# Nanobody variants against a Sodalis ANR family transcriptional regulator

The target is an ANR family transcriptional regulator from Sodalis.

Target sequence: MKNMKYFIEALLAKTLERNREFAEAAVQWGKAAKQAKSPHNMGWALTRKDYCKSCLRNGWMQRN

Starting nanobody (VHH), numbered sequentially along the chain: QVQLVESGGGLVQAGGSLRLSCAASGRTDGILVMGWYRQAPGKQRELVAAIFSGGTTGYGDFVKGRFTISRGNAKNTVYLQMNSLSVEDTAVYYCAARRIPLRRSPSQKGANKTYWGQGTQVTVSS

The two are predicted to dock like this:
Amino acid sequence: MKNMKYFIEALLAKTLERNREFAEAAVQWGKAAKQAKSPHNMGWALTRKDYCKSCLRNGWMQRN
Amino acid sequence: QVQLVESGGGLVQAGGSLRLSCAASGRTDGILVMGWYRQAPGKQRELVAAIFSGGTTGYGDFVKGRFTISRGNAKNTVYLQMNSLSVEDTAVYYCAARRIPLRRSPSQKGANKTYWGQGTQVTVSS
């Protein structure tokens, strides 16, 4: 697997997002973006980070 | 919350092999990744190998096929088989685990945390 650092951080972010822990997930997607070597992975990570931040601002999906 | 105990380090001649072991105990639910880092004197700690909970593995570029990470039967033990060692591999090797608790209710502590072992010295003589 190339760029193992990116995929480690992205897996953690995806898991937090799936668990609806959007504040922590946004931070973790930012960490994944910093490890990205390709524009595709960086763009994806930043898109997910923005999504998580939007969920926090709107209160959507935030239960428990 | 998670204790990591490394073993298997030591002195070996160049070209030789070593097998490192790491056992995780404590709150091991939610461990997503386990792996090995190393740090030589005056250098930054660098990723050697990692194994994901689903079985996927990865290696630092400097490994060049010489090392293999694997998981034991209990899933909370990982091994690093190190072959064709050279003096550049001399370092302290640290086991690490990345964990997200399966339940993150208000009583949860240590969420999204990296746990480190105390390290095991690997010394390769020429």

All structures and binding outcomes here come from computed models of the complex, and none is measured.

## 1. F52D+Y59F

In the binder's CDR2, F52 lies against target M1, F7, I8 and L11, while Y59 grazes target M4. In this model, F52D+Y59F appears to bind worse than the starting design, which remains the parent sequence, the best so far and the base for each variant. The variant cannot be placed reliably. A charge in that hydrophobic patch is a likely cost, though the edits are not separated.

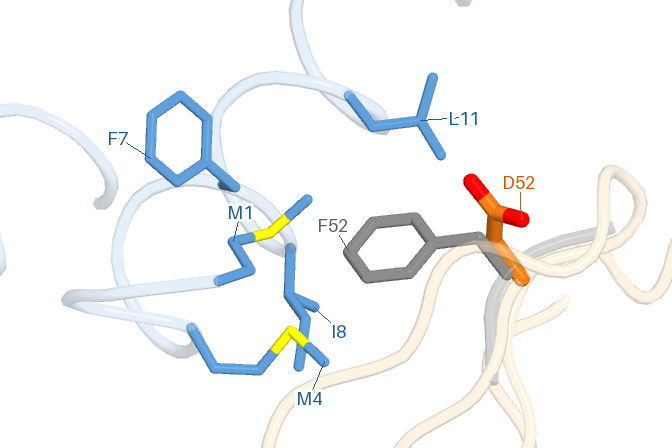
F52D overlaid on the parent pose near target M1, F7, I8 and L11, with the old side chain gray, the new one orange and target residues blue. The close-ups each come from a single predicted structure, whose polar contacts are dashed; the text follows the consensus of the predictions, so the two can differ.

## 2. A50I+N112M

Binder A50 in CDR2 touches target M4, and N112 in CDR3 hydrogen-bonds to target Q28. Computationally, the binder carrying A50I+N112M binds less favorably than the parent sequence. Its docking is uncertain. Isoleucine may crowd M4, but either edit could be responsible.

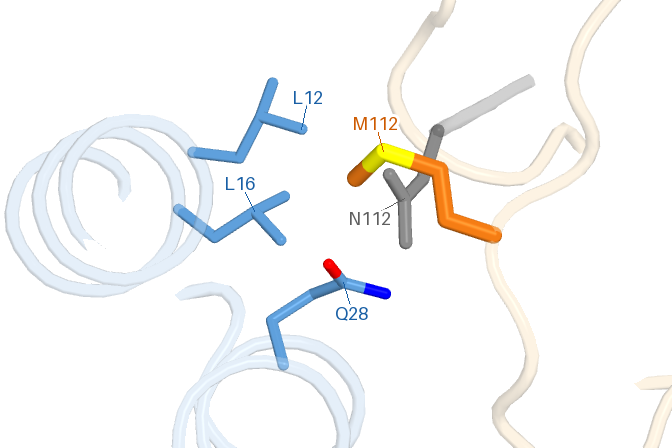
N112M beside target L12, L16 and Q28.

## 3. N112D

This edit puts a carboxylate in place of the binder amide that hydrogen-bonds to target Q28. The N112D form is predicted to perform far worse than the parent sequence. No dependable complex emerges. Since size hardly changes, the negative charge, close to target leucines, is the likely problem.

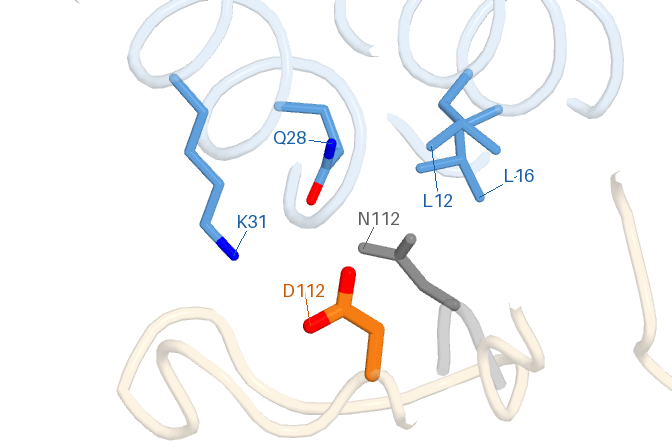
N112D with target L12, L16, Q28 and K31.

## 4. R98Y

R98 in CDR3 forms a salt bridge with target E9 and rests against target L12. In this model, R98Y appears to leave the binder far worse at binding. The pose is unresolved, but tyrosine cannot keep the charge pairing, and its rigid ring may fit poorly.

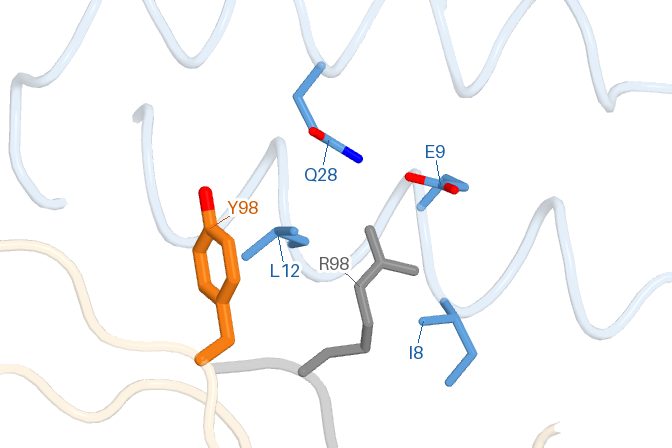
R98Y among target I8, E9, L12 and Q28.

## 5. V33L+A50M

V33 in CDR1 contacts target I8, and binder A50 contacts target M4. Computationally, V33L+A50M binds much less favorably than the parent sequence. No trustworthy placement results. Both edits add hydrophobic bulk, which suggests limited room at one or both positions.

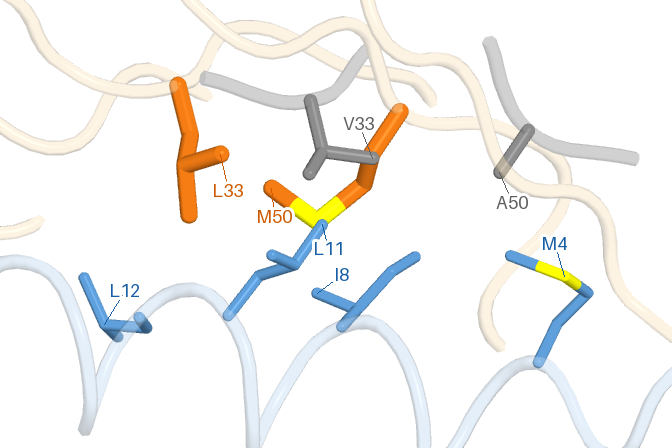
V33L and A50M facing target M4, I8, L11 and L12.

## 6. R104D

R104 in CDR3 lies along target E21 and forms salt bridges with it and target E24. The R104D form is expected to perform worse than the parent sequence. Its contacts cannot be assigned, although repulsion between aspartate and the glutamates is plausible.

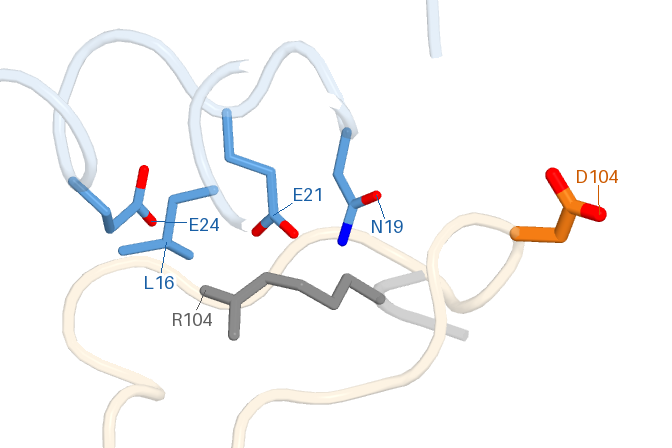
R104D overlaid on the parent pose near target L16, N19, E21 and E24.

## 7. L32Q+R104K

L32 in CDR1 sits against target L12 and T15, while binder R104 pairs with target E21 and E24. In this model, L32Q+R104K appears to weaken binding relative to the parent sequence. The geometry is uncertain. Glutamine makes a hydrophobic contact polar and lysine keeps the charge with less reach, so either could contribute.

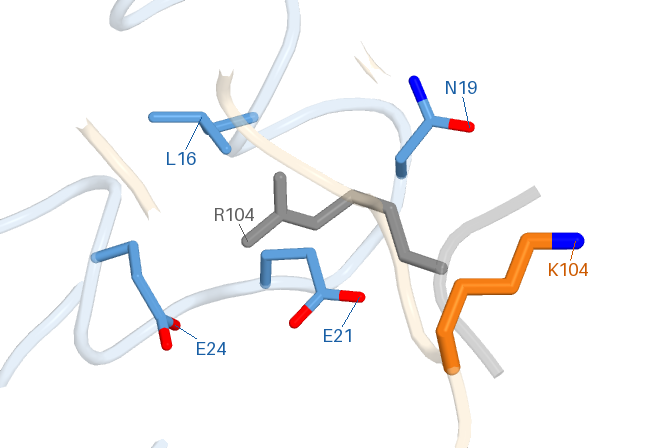
R104K near target L16, N19, E21 and E24.

## 8. I100V+R104L

I100 in CDR3 contacts target L12, T15 and L16, and binder R104 bridges to target E21 and E24. Computationally, I100V+R104L binds far more favorably than the parent sequence, and both edits carry forward.

V100 keeps the same partners. L104 gives up the salt bridges, settles against target L16, E21 and E24, and has a backbone hydrogen bond with E21. Binder P101 gains a backbone hydrogen bond with target N19. Hydrophobic contact and a better-seated loop may outweigh exposed charge pairs, though neither edit can be credited alone.

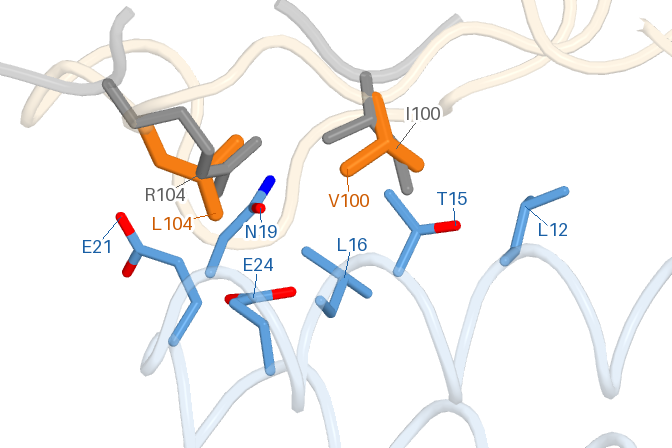
I100V and R104L with target L12, T15, L16, N19, E21 and E24.

## 9. N112V

In the new parent sequence, binder N112 has no consistent target contact. The N112V form is predicted to perform better and becomes the parent sequence.

V112 lies against target L12 and Q28. Elsewhere, binder R98 loses a contact with target I8, V100 leaves target L12, and P101 loses its hydrogen bond with target N19. A compact nonpolar side chain seems to suit this spot enough to offset those losses, consistent with aspartate's poor result.

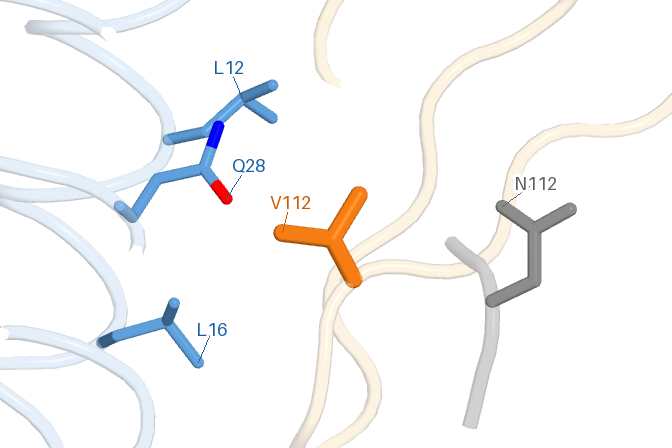
N112V near target L12, L16 and Q28, with the old binder overlaid on the new pose.

## 10. G58N+G110A

G58 in CDR2 only brushes target M1 and M4, as G110 in CDR3 does target L16 and E21. In this model, G58N+G110A appears to bind far worse than the parent sequence. No reliable arrangement emerges. Either glycine may provide clearance or backbone freedom that its replacement removes.

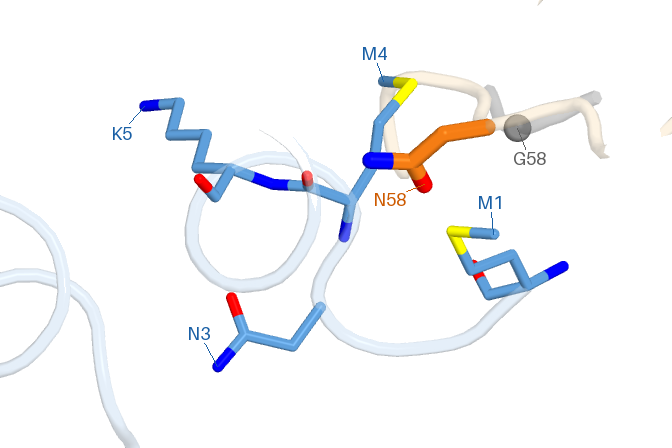
G58N overlaid on the parent pose near target M1, N3, M4 and K5.

## 11. L32I+R98M

Binder L32 touches target L12 and T15, while R98 touches target L12 and pairs with target E9. Computationally, L32I+R98M binds much less favorably than the parent sequence.

I32 keeps those neighbors and adds target L11. M98 contacts target I8 and L12 but has no salt bridge, and binder V112 loses target Q28. The missing charge pair is a likely cause, in line with R98Y, though L32I may contribute.

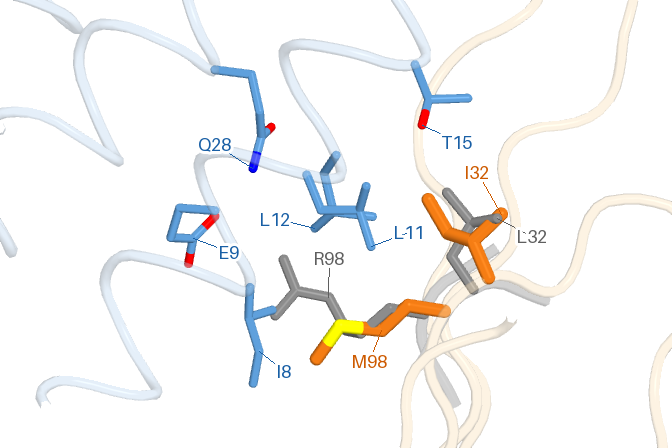
L32I and R98M with target I8, E9, L11, L12, T15 and Q28.

## 12. G58N

Binder G58, in marginal contact with target M1 and M4, now changes alone. The G58N form is predicted to perform far worse than the parent sequence. Its placement is unreliable, perhaps because a side chain lacks room here. This edit is enough to produce a loss like that of variant 10, leaving the effect of G110A unknown.

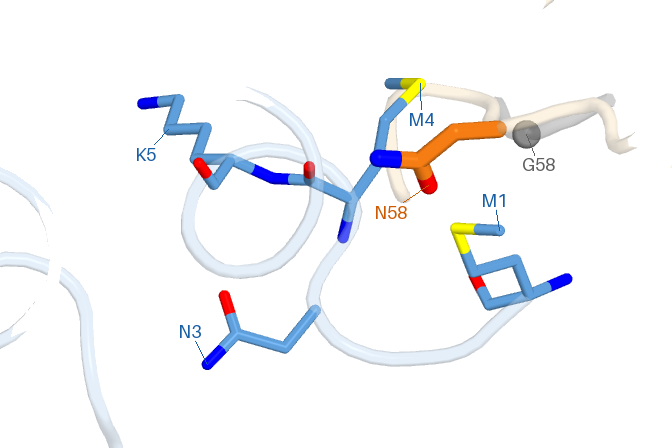
G58N superimposed on the parent pose beside target M1, N3, M4 and K5.

## 13. K109P+G110T

In CDR3, K109 has no stable target partner, and G110 skims target L16 and E21. In this model, K109P+G110T appears to improve binding, and both edits join the parent sequence.

P109 just reaches E21, while T110 makes both a backbone and a side-chain hydrogen bond with it. Threonine's hydroxyl suits a carboxylate and proline may stiffen the loop, but their contributions are not separated.

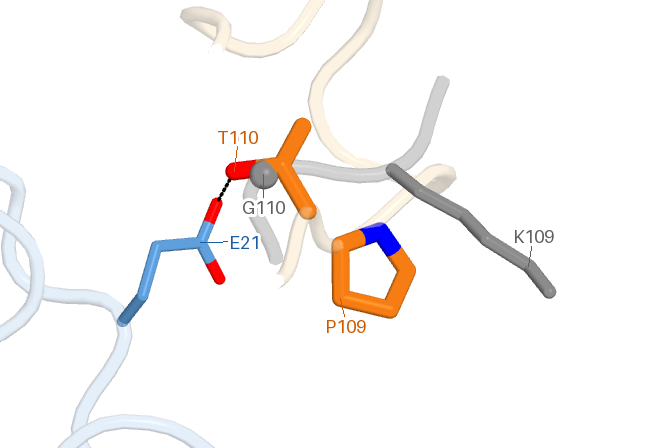
K109P and G110T beside target E21.

## 14. G58Y+V100Y

Binder G58 grazes target M1 and M4, and V100 rests against target T15 and L16. Computationally, G58Y+V100Y binds far less favorably than the parent sequence. The complex is poorly defined. An aromatic ring may be too large at either site.

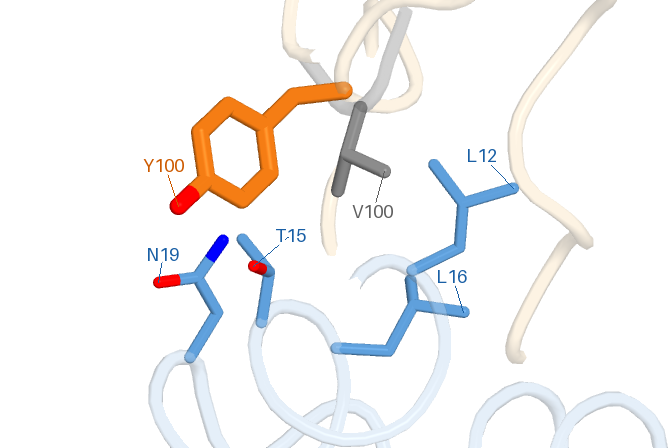
V100Y overlaid on the parent pose near target L12, T15, L16 and N19.

## 15. G58L+T110A

Binder G58 lightly contacts target M1 and M4, and T110 hydrogen-bonds to target E21. The G58L+T110A form is expected to perform far worse than the parent sequence.

The binder moves, bringing L58 against target F7, I8 and L11, while A110 has a backbone hydrogen bond with target E24. Binder L32, F52 and P109 gain target L16, L12 and A23, respectively, but V33, A50 and F52 lose target I8, M4 and M1. The new contacts apparently do not make up for the original seating and the E21 bonds. Either edit could drive the shift.

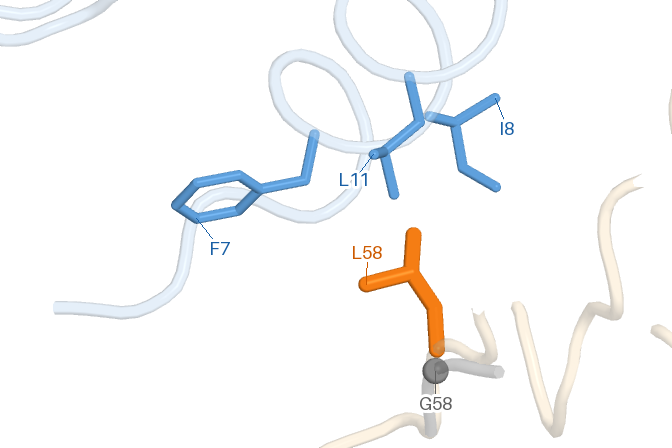
G58L near target F7, I8 and L11, with the old binder overlaid on the new pose.

## 16. L102I+R103Q

In CDR3, L102 brushes target N19, and R103 lies against target E21, forming a salt bridge. In this model, L102I+R103Q appears to bind far worse than the parent sequence. Neither new residue holds a consistent target contact. Losing the salt bridge probably matters, although isoleucine could also reshape the loop.

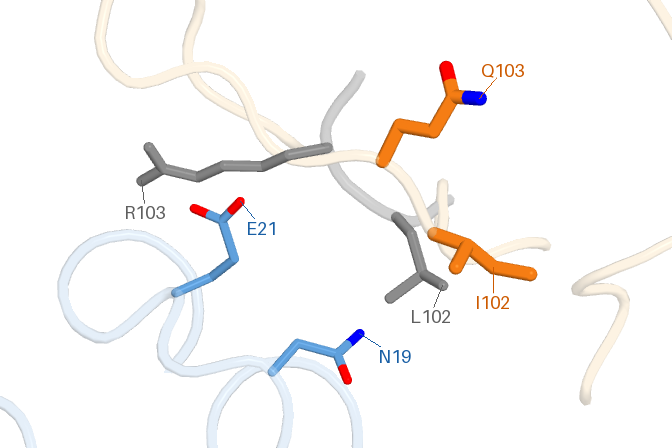
L102I and R103Q near target N19 and E21.

## 17. G58F+A111I

Binder G58 sits at the edge of target M1 and M4, and A111 in CDR3 contacts target E24. Computationally, G58F+A111I binds much less favorably than the parent sequence. No credible pose is available to explain this, but crowding at either small residue is possible.

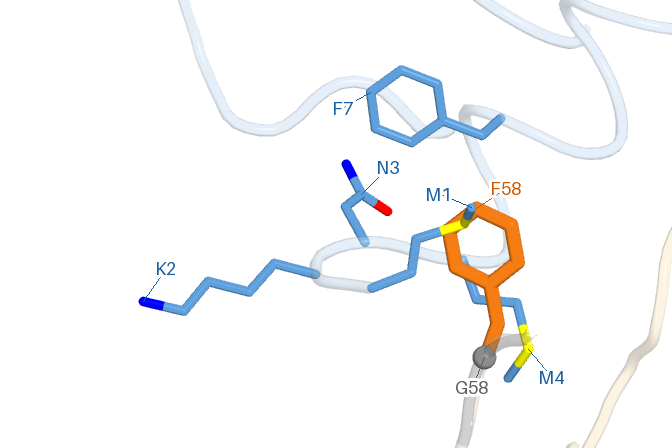
G58F overlaid on the parent pose near target M1, K2, N3, M4 and F7.

## What the predictions favor

Variant 13 is the best overall. It carries I100V+R104L+K109P+G110T+N112V, has a confidently modelled interface, and is predicted to bind far better than the start.

Final sequence: QVQLVESGGGLVQAGGSLRLSCAASGRTDGILVMGWYRQAPGKQRELVAAIFSGGTTGYGDFVKGRFTISRGNAKNTVYLQMNSLSVEDTAVYYCAARRVPLRLSPSQPTAVKTYWGQGTQVTVSS

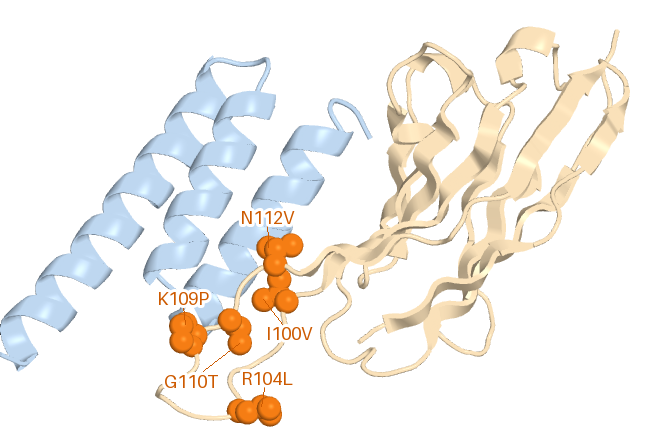
The final complex, with the target pale blue, the binder pale orange and side chains that differ from the start as orange spheres.

The predictions favor hydrophobic coverage of the target's N-terminal helix. Binder L47, A50, F52 and T56 cover the patch formed by target M1, M4, K5, F7, I8 and L11. Binder L32, V33, V100 and V112 extend that coverage over target I8, L12, T15 and L16, with V112 also reaching Q28.

At the target's acidic residues, the favored binder has R98 paired with E9, and both R103 and the hydrogen-bonding T110 engaging E21. Small A111 sits against target E24. Not every nearby position needs a positive charge: leucine at 104 is favored together with V100, although L104 is not among the final model's main contacts.

The clearest things to avoid are aspartate at binder 104 or 112, tyrosine at 98 and asparagine at 58. Every variant that replaces G58 fares far worse in the models. With less certainty, the paired edits also argue against polar residues at 32 and 52, loss of charge at 103, and large side chains at 33, 50, 100 and 111.